# Design review: a minibinder against a DUF4864 protein

The target is a DUF4864 domain-containing protein from Rhodobacterales, possibly a single domain of the full protein.

Target sequence: MRLIPALLLTLTLALPRPVWAEPEAVKQVIRDQIAAFQVDDFTTAFGYATDKIQGLFGTPQNFGQMVQRGYPMVWRPTALTFLSTKDHPGGVVQSIEVQDRKGRRYVLDYLVLDTDAGWRIDGVFLRPPSDVGV

Starting design, a 91-residue helical minibinder: QEKIKLNEETREILVSILAQLAFHLLTGFINDEKKKAYKERLKEYEELDVFKDFKEVYKEIMNYDEKDLSEEEKKKLFEKYYEELKEIKNQ

Folding the sequences together gives this model.
């Protein structure tokens, strides 16, 4: 008559969803960085980058200028859709689609690493506009 | 006046694209397909007079031969490219 406590403990251990829901944590980091860009809070947006990116670009202002000039579609998107999530050493590559104010669509690959400080963005690649899928 | 402002904006755009290319090449977040995509993205700028100032640094970045650099060596190489790009922008 003591089988129920063991099953309940097993069920509890099987529900650490935040650990098993790494794609949702990755998506949240991307949402939060883009939300910071939307209000020109480059200090907060810079904090979602890895220490490597922070060290390479030096300041939130340098980072913010790089995004505004080279990645304006993630600075002020009007829409955001999460696409595939693929495994990568030390983290994942999260693909996203964004829409700009003129209705143009862009697909980007976000390299997001699982660091000691949490999930952090370590790279962003803008796909070419006529990407014919595989 | 408008032309001067467009040249300054174009220089800032080129710094951003070339710094991102250098970063991705050094960190290994780029393959041959992505390298080709950067080349296509830069093709429209290669016809502009302002691009002449960036030509040598662009060639240096694109000719980066992937070696087993340490993380410290990669950081120093990126810093070298980024400082060169910023110096060209401010001319």
């Amino acid at each position: 008559m003591r089988l129920i406590p063991a099953l309940l403990l097993t069920l509890t251990l099987a529900l650490p969803r935040p650990v098993w829901a790494e794609p949702e944590a990755v998506k949240q980091v991307i949402r939060d960085q883009i939300a910071a860009f939307q209000v020109d809070d480059f200090t907060t947006a810079f904090g979602y980058a890895t220490d490597k990116i922070q060290g390479l670009f030096g300041t939130p202002q340098n980072f913010g200028q790089m995004v505004q000039r080279g990645y304006p579609m993630v600075w002020r998107p009007t829409a955001l859709t999460f696409l595939s999530t693929k495994d990568h050493p030390g983290g994942v590559v999260q693909s996203i689609e964004v829409q700009d104010r003129k209705g143009r669509r862009y697909v980007l690959d976000y390299l997001v690493l699982d660091t000691d400080a949490g999930w952090r963005i370590d790279g962003v690649f803008l796909r070419p506009p006529s990407d014919v899928g595989v | 006046q408008e032309k001067i402002k467009l040249n300054e904006e174009t220089r800032e755009i080129l710094v951003s694209i070339l710094a991102q290319l250098a970063f991705h090449l050094l960190t290994g977040f780029i393959n041959d397909e992505k390298k080709k995509a950067y080349k296509e993205r830069l093709k429209e700028y290669e016809e502009l007079d302002v691009f002449k100032d960036f030509k040598e640094v662009y060639k240096e970045i694109m000719n980066y031969d992937e070696k087993d650099l340490s993380e410290e060596e990669k950081k120093k190489l990126f810093e070298k490219y980024y400082e060169e790009l910023k110096e060209i922008k401010n001319q």

The site has a helical side, including target K52, I53, L56, F57, M66, R69 and G70, and a strand side, including target D109, L111 and D122 through L126. Target Y71 lies in a loop. Replacements are always in the binder, and each trial is compared with the baseline, the best design so far. All structures and binding outcomes here are computed, not measured.

## Trial 1: K34→I and Y38→F

Binder K34 and Y38, in helix 2, both rest against target F125. Introduce K34→I with Y38→F and the result is a large decline in predicted binding. The variant has no reliable placement on the target. Losing the lysine's charge or the tyrosine's hydroxyl could be responsible, but the two cannot be separated here.

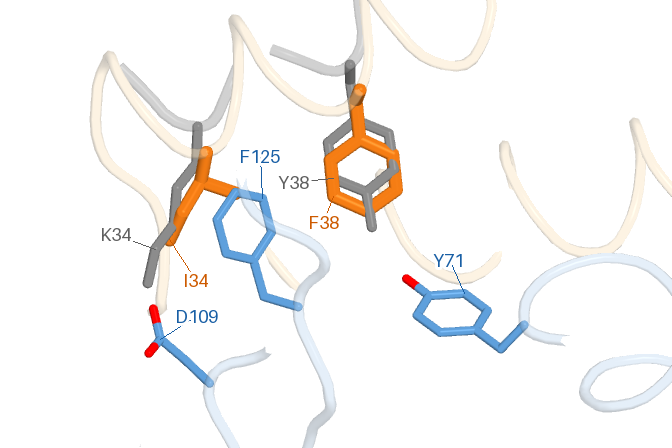
K34→I and Y38→F near target Y71, D109 and F125, with old side chains gray, new ones orange and target residues blue. Dashes in these pictures mark polar contacts in a single prediction; a bond that most other predictions lack is treated as absent in the text.

## Trial 2: K34→R

Binder K34, against target F125, becomes arginine. The variant's predicted affinity is similar to the baseline's, and it is not adopted. R34 still touches target F125, while binder R41 gains target L126 and binder F23 loses target D122. One long, positive side chain apparently stands in for another.

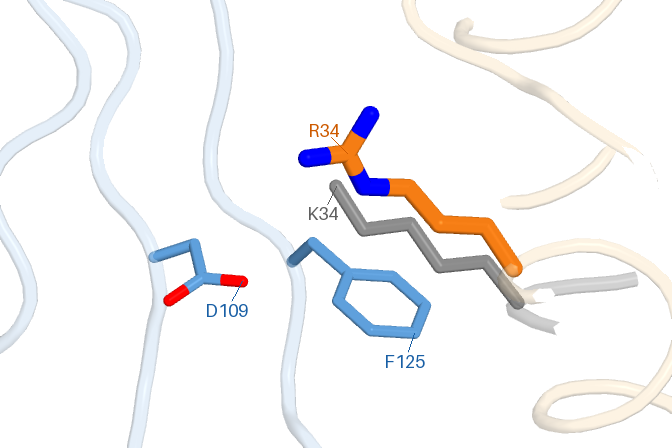
K34→R beside target D109 and F125.

## Trial 3: E12→Q and F23→M

In helix 1, binder E12 forms a salt bridge with target R69, and binder F23 sits against target I53, L56 and D122. With E12→Q and F23→M, modelled binding drops sharply. No dependable pose emerges. The cause may be the missing charge, the missing aromatic ring, or both.

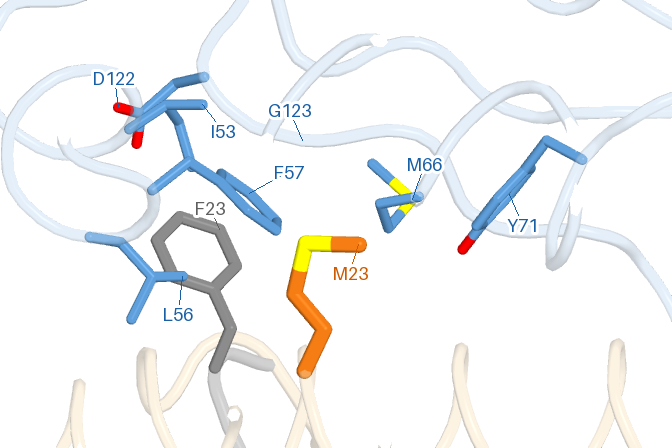
F23→M among target I53, L56, F57, M66, Y71 and D122.

## Trial 4: H24→N

Binder H24, in helix 1, hydrogen-bonds to the backbone of target V124. Placed in the baseline, H24→N shifts predicted binding favorably by a wide margin, and it is carried forward.

N24 only grazes target Y71, V124 and F125, but the binder settles into a different pose. Binder Q20 gains a hydrogen bond to the target G70 backbone and contact with target L126, and binder F23 reaches target M66. In exchange, binder S16 lets go of target M66, and binder E12 stops packing against target R69. The smaller side chain probably lets helix 1 seat better, so that the benefit comes through its neighbors.

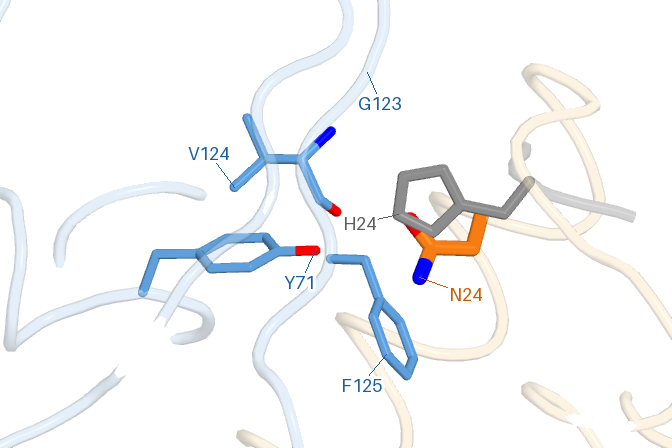
H24→N beside target Y71, G123, V124 and F125.

## Trial 5: K34→W and R41→V

In helix 2, binder K34 lies against target F125, and binder R41 just brushes target L126. In silico, K34→W with R41→V should lower affinity greatly. The complex cannot be modelled with confidence. Possible causes include the loss of two positive charges, tryptophan's bulk and valine's poor fit to helices.

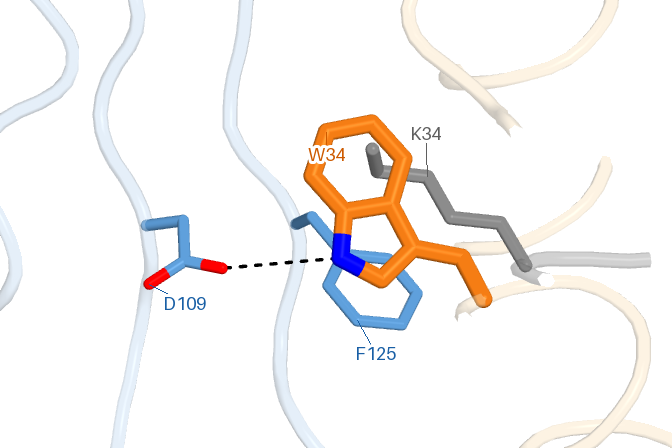
K34→W near target D109 and F125.

## Trial 6: F29→L and R41→V

Binder F29 reaches from a loop across target D109, L111, G123, V124 and F125, while binder R41 skims target L126. The variant with F29→L and R41→V is predicted to be strongly affinity-lowering. Its position on the target is uncertain. Leucine may cover the strands less well than a flat ring, but R41→V, shared with trial 5, could also be the cause.

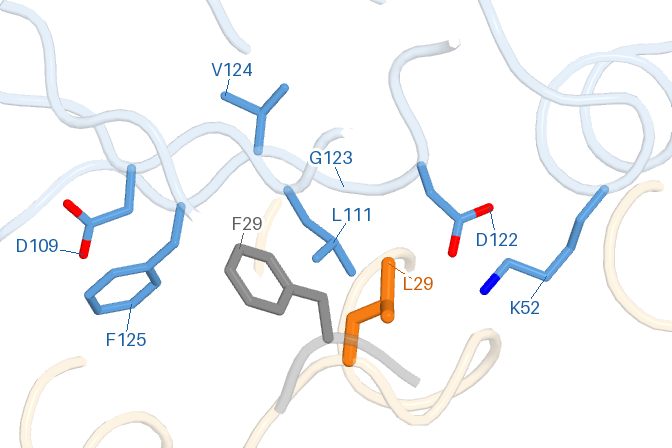
F29→L, laid onto the earlier design's pose, with target D109, L111, G123, V124 and F125.

## Trial 7: K75→I

Binder K75, in helix 4, touches target L56. Introduce K75→I and what follows is a steep decline in computed binding. I75 keeps that contact and adds target G55, and binder F23 gains target G123. These contacts do not explain the loss.

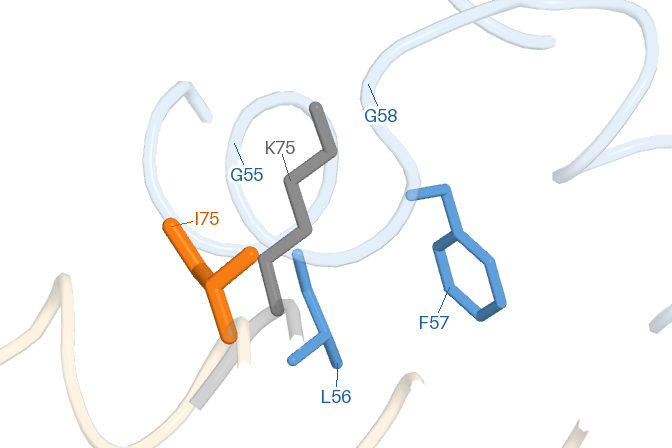
K75→I beside target G55, L56, F57 and G58.

## Trial 8: Q20→H

Binder Q20, in helix 1, hydrogen-bonds to the target G70 backbone and lies against target Y71 and L126. For Q20→H, predicted affinity is far lower than the baseline's.

H20 touches target F57 and Y71 without that hydrogen bond, and the pose moves. Binder E12 and S16 recover the contacts lost in trial 4, while binder F23 loses target M66 and Y71, and binder L26 loses target L56. The rigid ring likely cannot reproduce the reach of glutamine's amide.

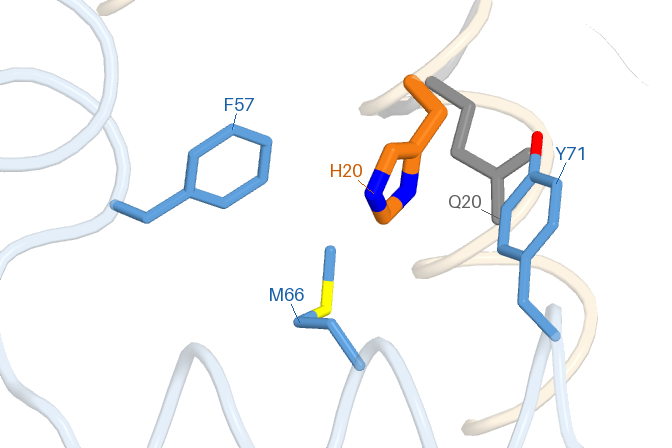
Q20→H near target F57, M66 and Y71, with the old binder laid onto the new pose.

## Trial 9: F29→M

Binder F29, the loop residue spanning the target's strands, becomes methionine. Binding falls steeply, according to the model. M29 retains target L111 and G123 but loses target D109, V124 and F125, and binder L26 comes away from target L56. This patch seems to need a broad ring, which also fits trial 6.

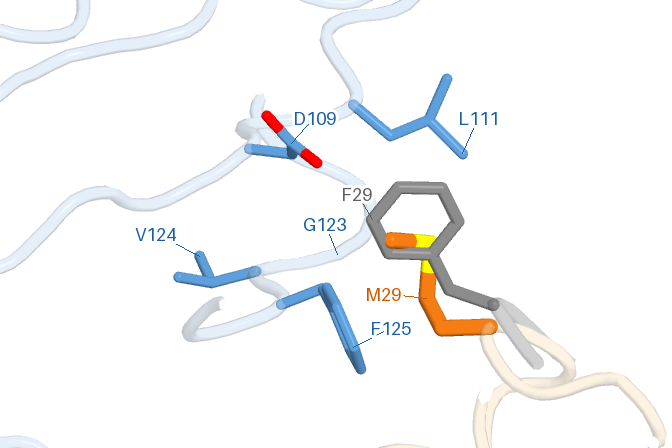
F29→M over target D109, L111, G123, V124 and F125.

## Trial 10: A19→Y and I61→M

Binder A19, in helix 1, touches target M66, while binder I61, in helix 3, has no consistent target contact. Added to the baseline, A19→Y and I61→M move predicted binding favorably, and both are carried forward with H24→N.

Y19 covers target M66 and G70, and binder M61 stays out of the interface. Binder F23 gains target V124, while binder Y82 loses a hydrogen bond to the target Q65 backbone. Extra packing by the ring is a plausible reason, but neither replacement is tested alone.

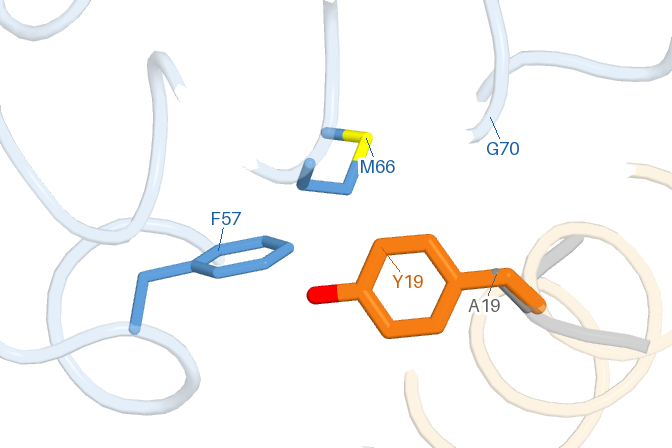
A19→Y beside target F57, M66 and G70.

## Trial 11: S16→A and K34→R

Binder S16, in helix 1, hydrogen-bonds to the target G70 backbone, and binder K34 meets target F125. In silico, S16→A with K34→R should leave affinity about where it is, so the baseline stands. A16 only brushes target R69 and G70, while binder R34 keeps target F125. Since K34→R alone is neutral in trial 2, the serine's hydrogen bond appears dispensable.

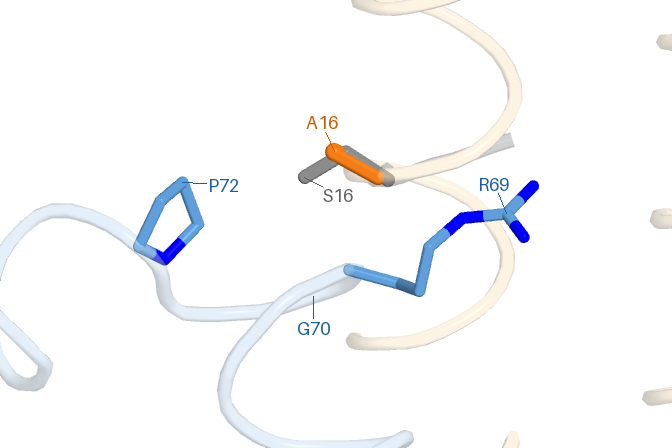
S16→A near target R69, G70 and P72.

## Trial 12: N31→D

Binder N31 sits in a loop with no lasting target contact. The model classes N31→D as affinity-preserving, and it is not kept. D31 makes no steady contact either, which probably explains why the added charge is tolerated.

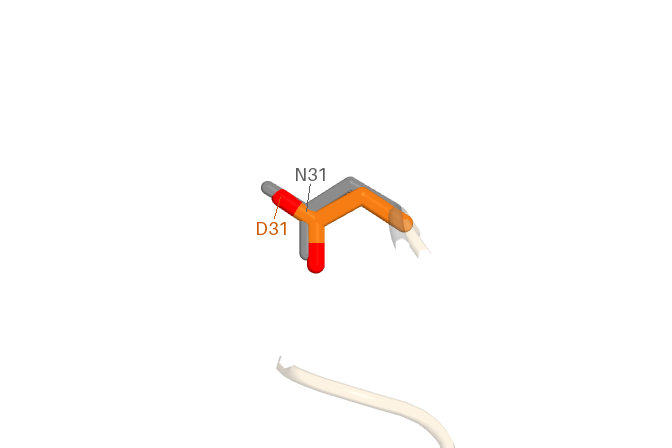
N31→D, with no target residue close enough to be drawn.

## Trial 13: Y19→F

Binder Y19 lies across target M66 and G70. Introduce Y19→F and there is essentially no shift in predicted binding, so tyrosine stays. F19 touches target M66 and R69. The hydroxyl seems to add little, with either ring able to lie against this target helix.

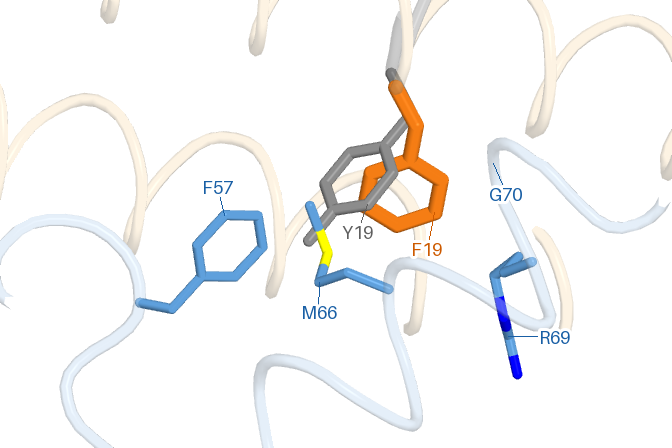
Y19→F beside target F57, M66, R69 and G70.

## Trial 14: K34→E

This replacement reverses the charge of binder K34, next to target F125. The variant's computed affinity is lower than the baseline's. E34 still touches target F125 but brings a negative charge close to target D109. Binder Y19 also loses target M66, and binder Q20 loses target L126. Repulsion is the likely cause, consistent with the tolerance for arginine.

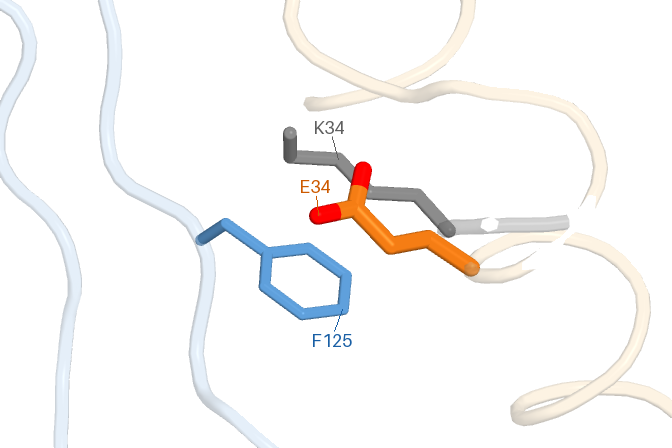
K34→E beside target F125.

## Trial 15: T27→D

Binder T27, in helix 1, hydrogen-bonds through its backbone to target K52. With T27→D, binding drops heavily in the model. D27 keeps that bond, so the contacts do not account for the result. One possibility is the cost of partly burying a carboxylate near target I53 and D122.

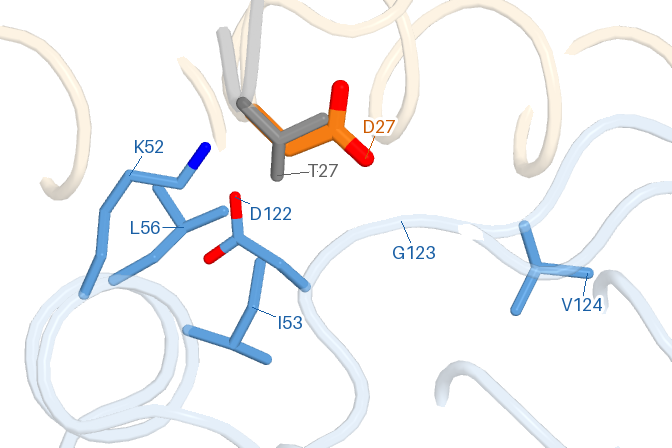
T27→D among target K52, I53, L56, D122, G123 and V124.

## Trial 16: Q20→M

Binder Q20 bonds to the target G70 backbone and contacts target Y71 and L126. Set into the baseline, Q20→M shifts predicted binding unfavorably. M20 touches the same residues but cannot make the hydrogen bond. Histidine loses it too, which suggests that the amide matters, and methionine's preserved packing may explain its milder penalty.

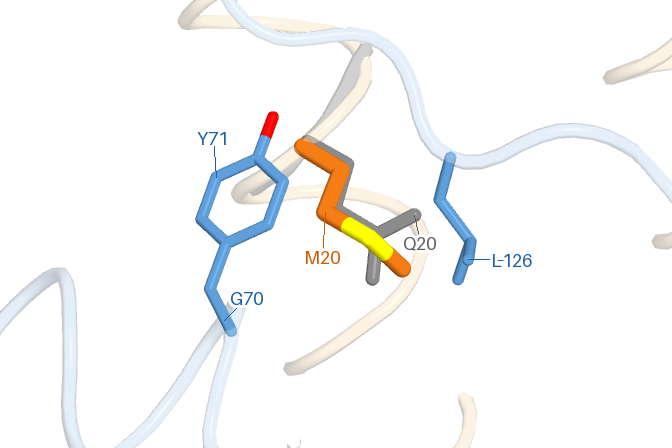
Q20→M beside target G70, Y71 and L126.

## The resulting design

The best design overall comes from trial 10 and carries A19→Y, H24→N and I61→M. Its predicted binding is far better than the starting design's, and its interface is modelled with confidence.

Final sequence: QEKIKLNEETREILVSILYQLAFNLLTGFINDEKKKAYKERLKEYEELDVFKDFKEVYKEMMNYDEKDLSEEEKKKLFEKYYEELKEIKNQ

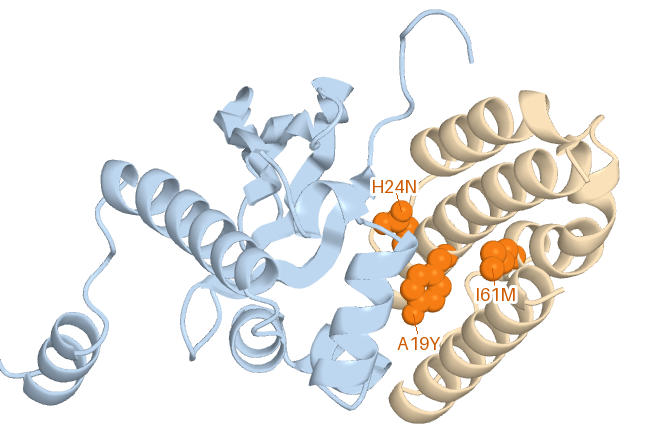
The whole final complex, with the target pale blue, the binder pale orange and side chains that differ from the start as orange spheres.

## What this target wants from a binder

The predictions favor an interface built on binder helix 1 and the loop after it. Position 20 does best as glutamine, bonding to the target G70 backbone. Position 24 prefers asparagine to histidine, and in the final model it bonds to the target V124 backbone. Position 29 favors phenylalanine spread over the target's strands. Tyrosine or phenylalanine suits position 19, although its benefit is not separated from that of I61→M. Lysine or arginine suits position 34, near target F125 and D109.

Binder F23, Y38 and F78 add aromatic packing, the first against target I53, F57 and Y71, though none is tested alone. Binder positions 16 and 31 appear more forgiving.

The predictions disfavor acidic residues at binder positions 27 and 34, histidine or methionine at 20, methionine at 29 and isoleucine at 75. R41→V also deserves caution, since both pairs containing it fare poorly in the model.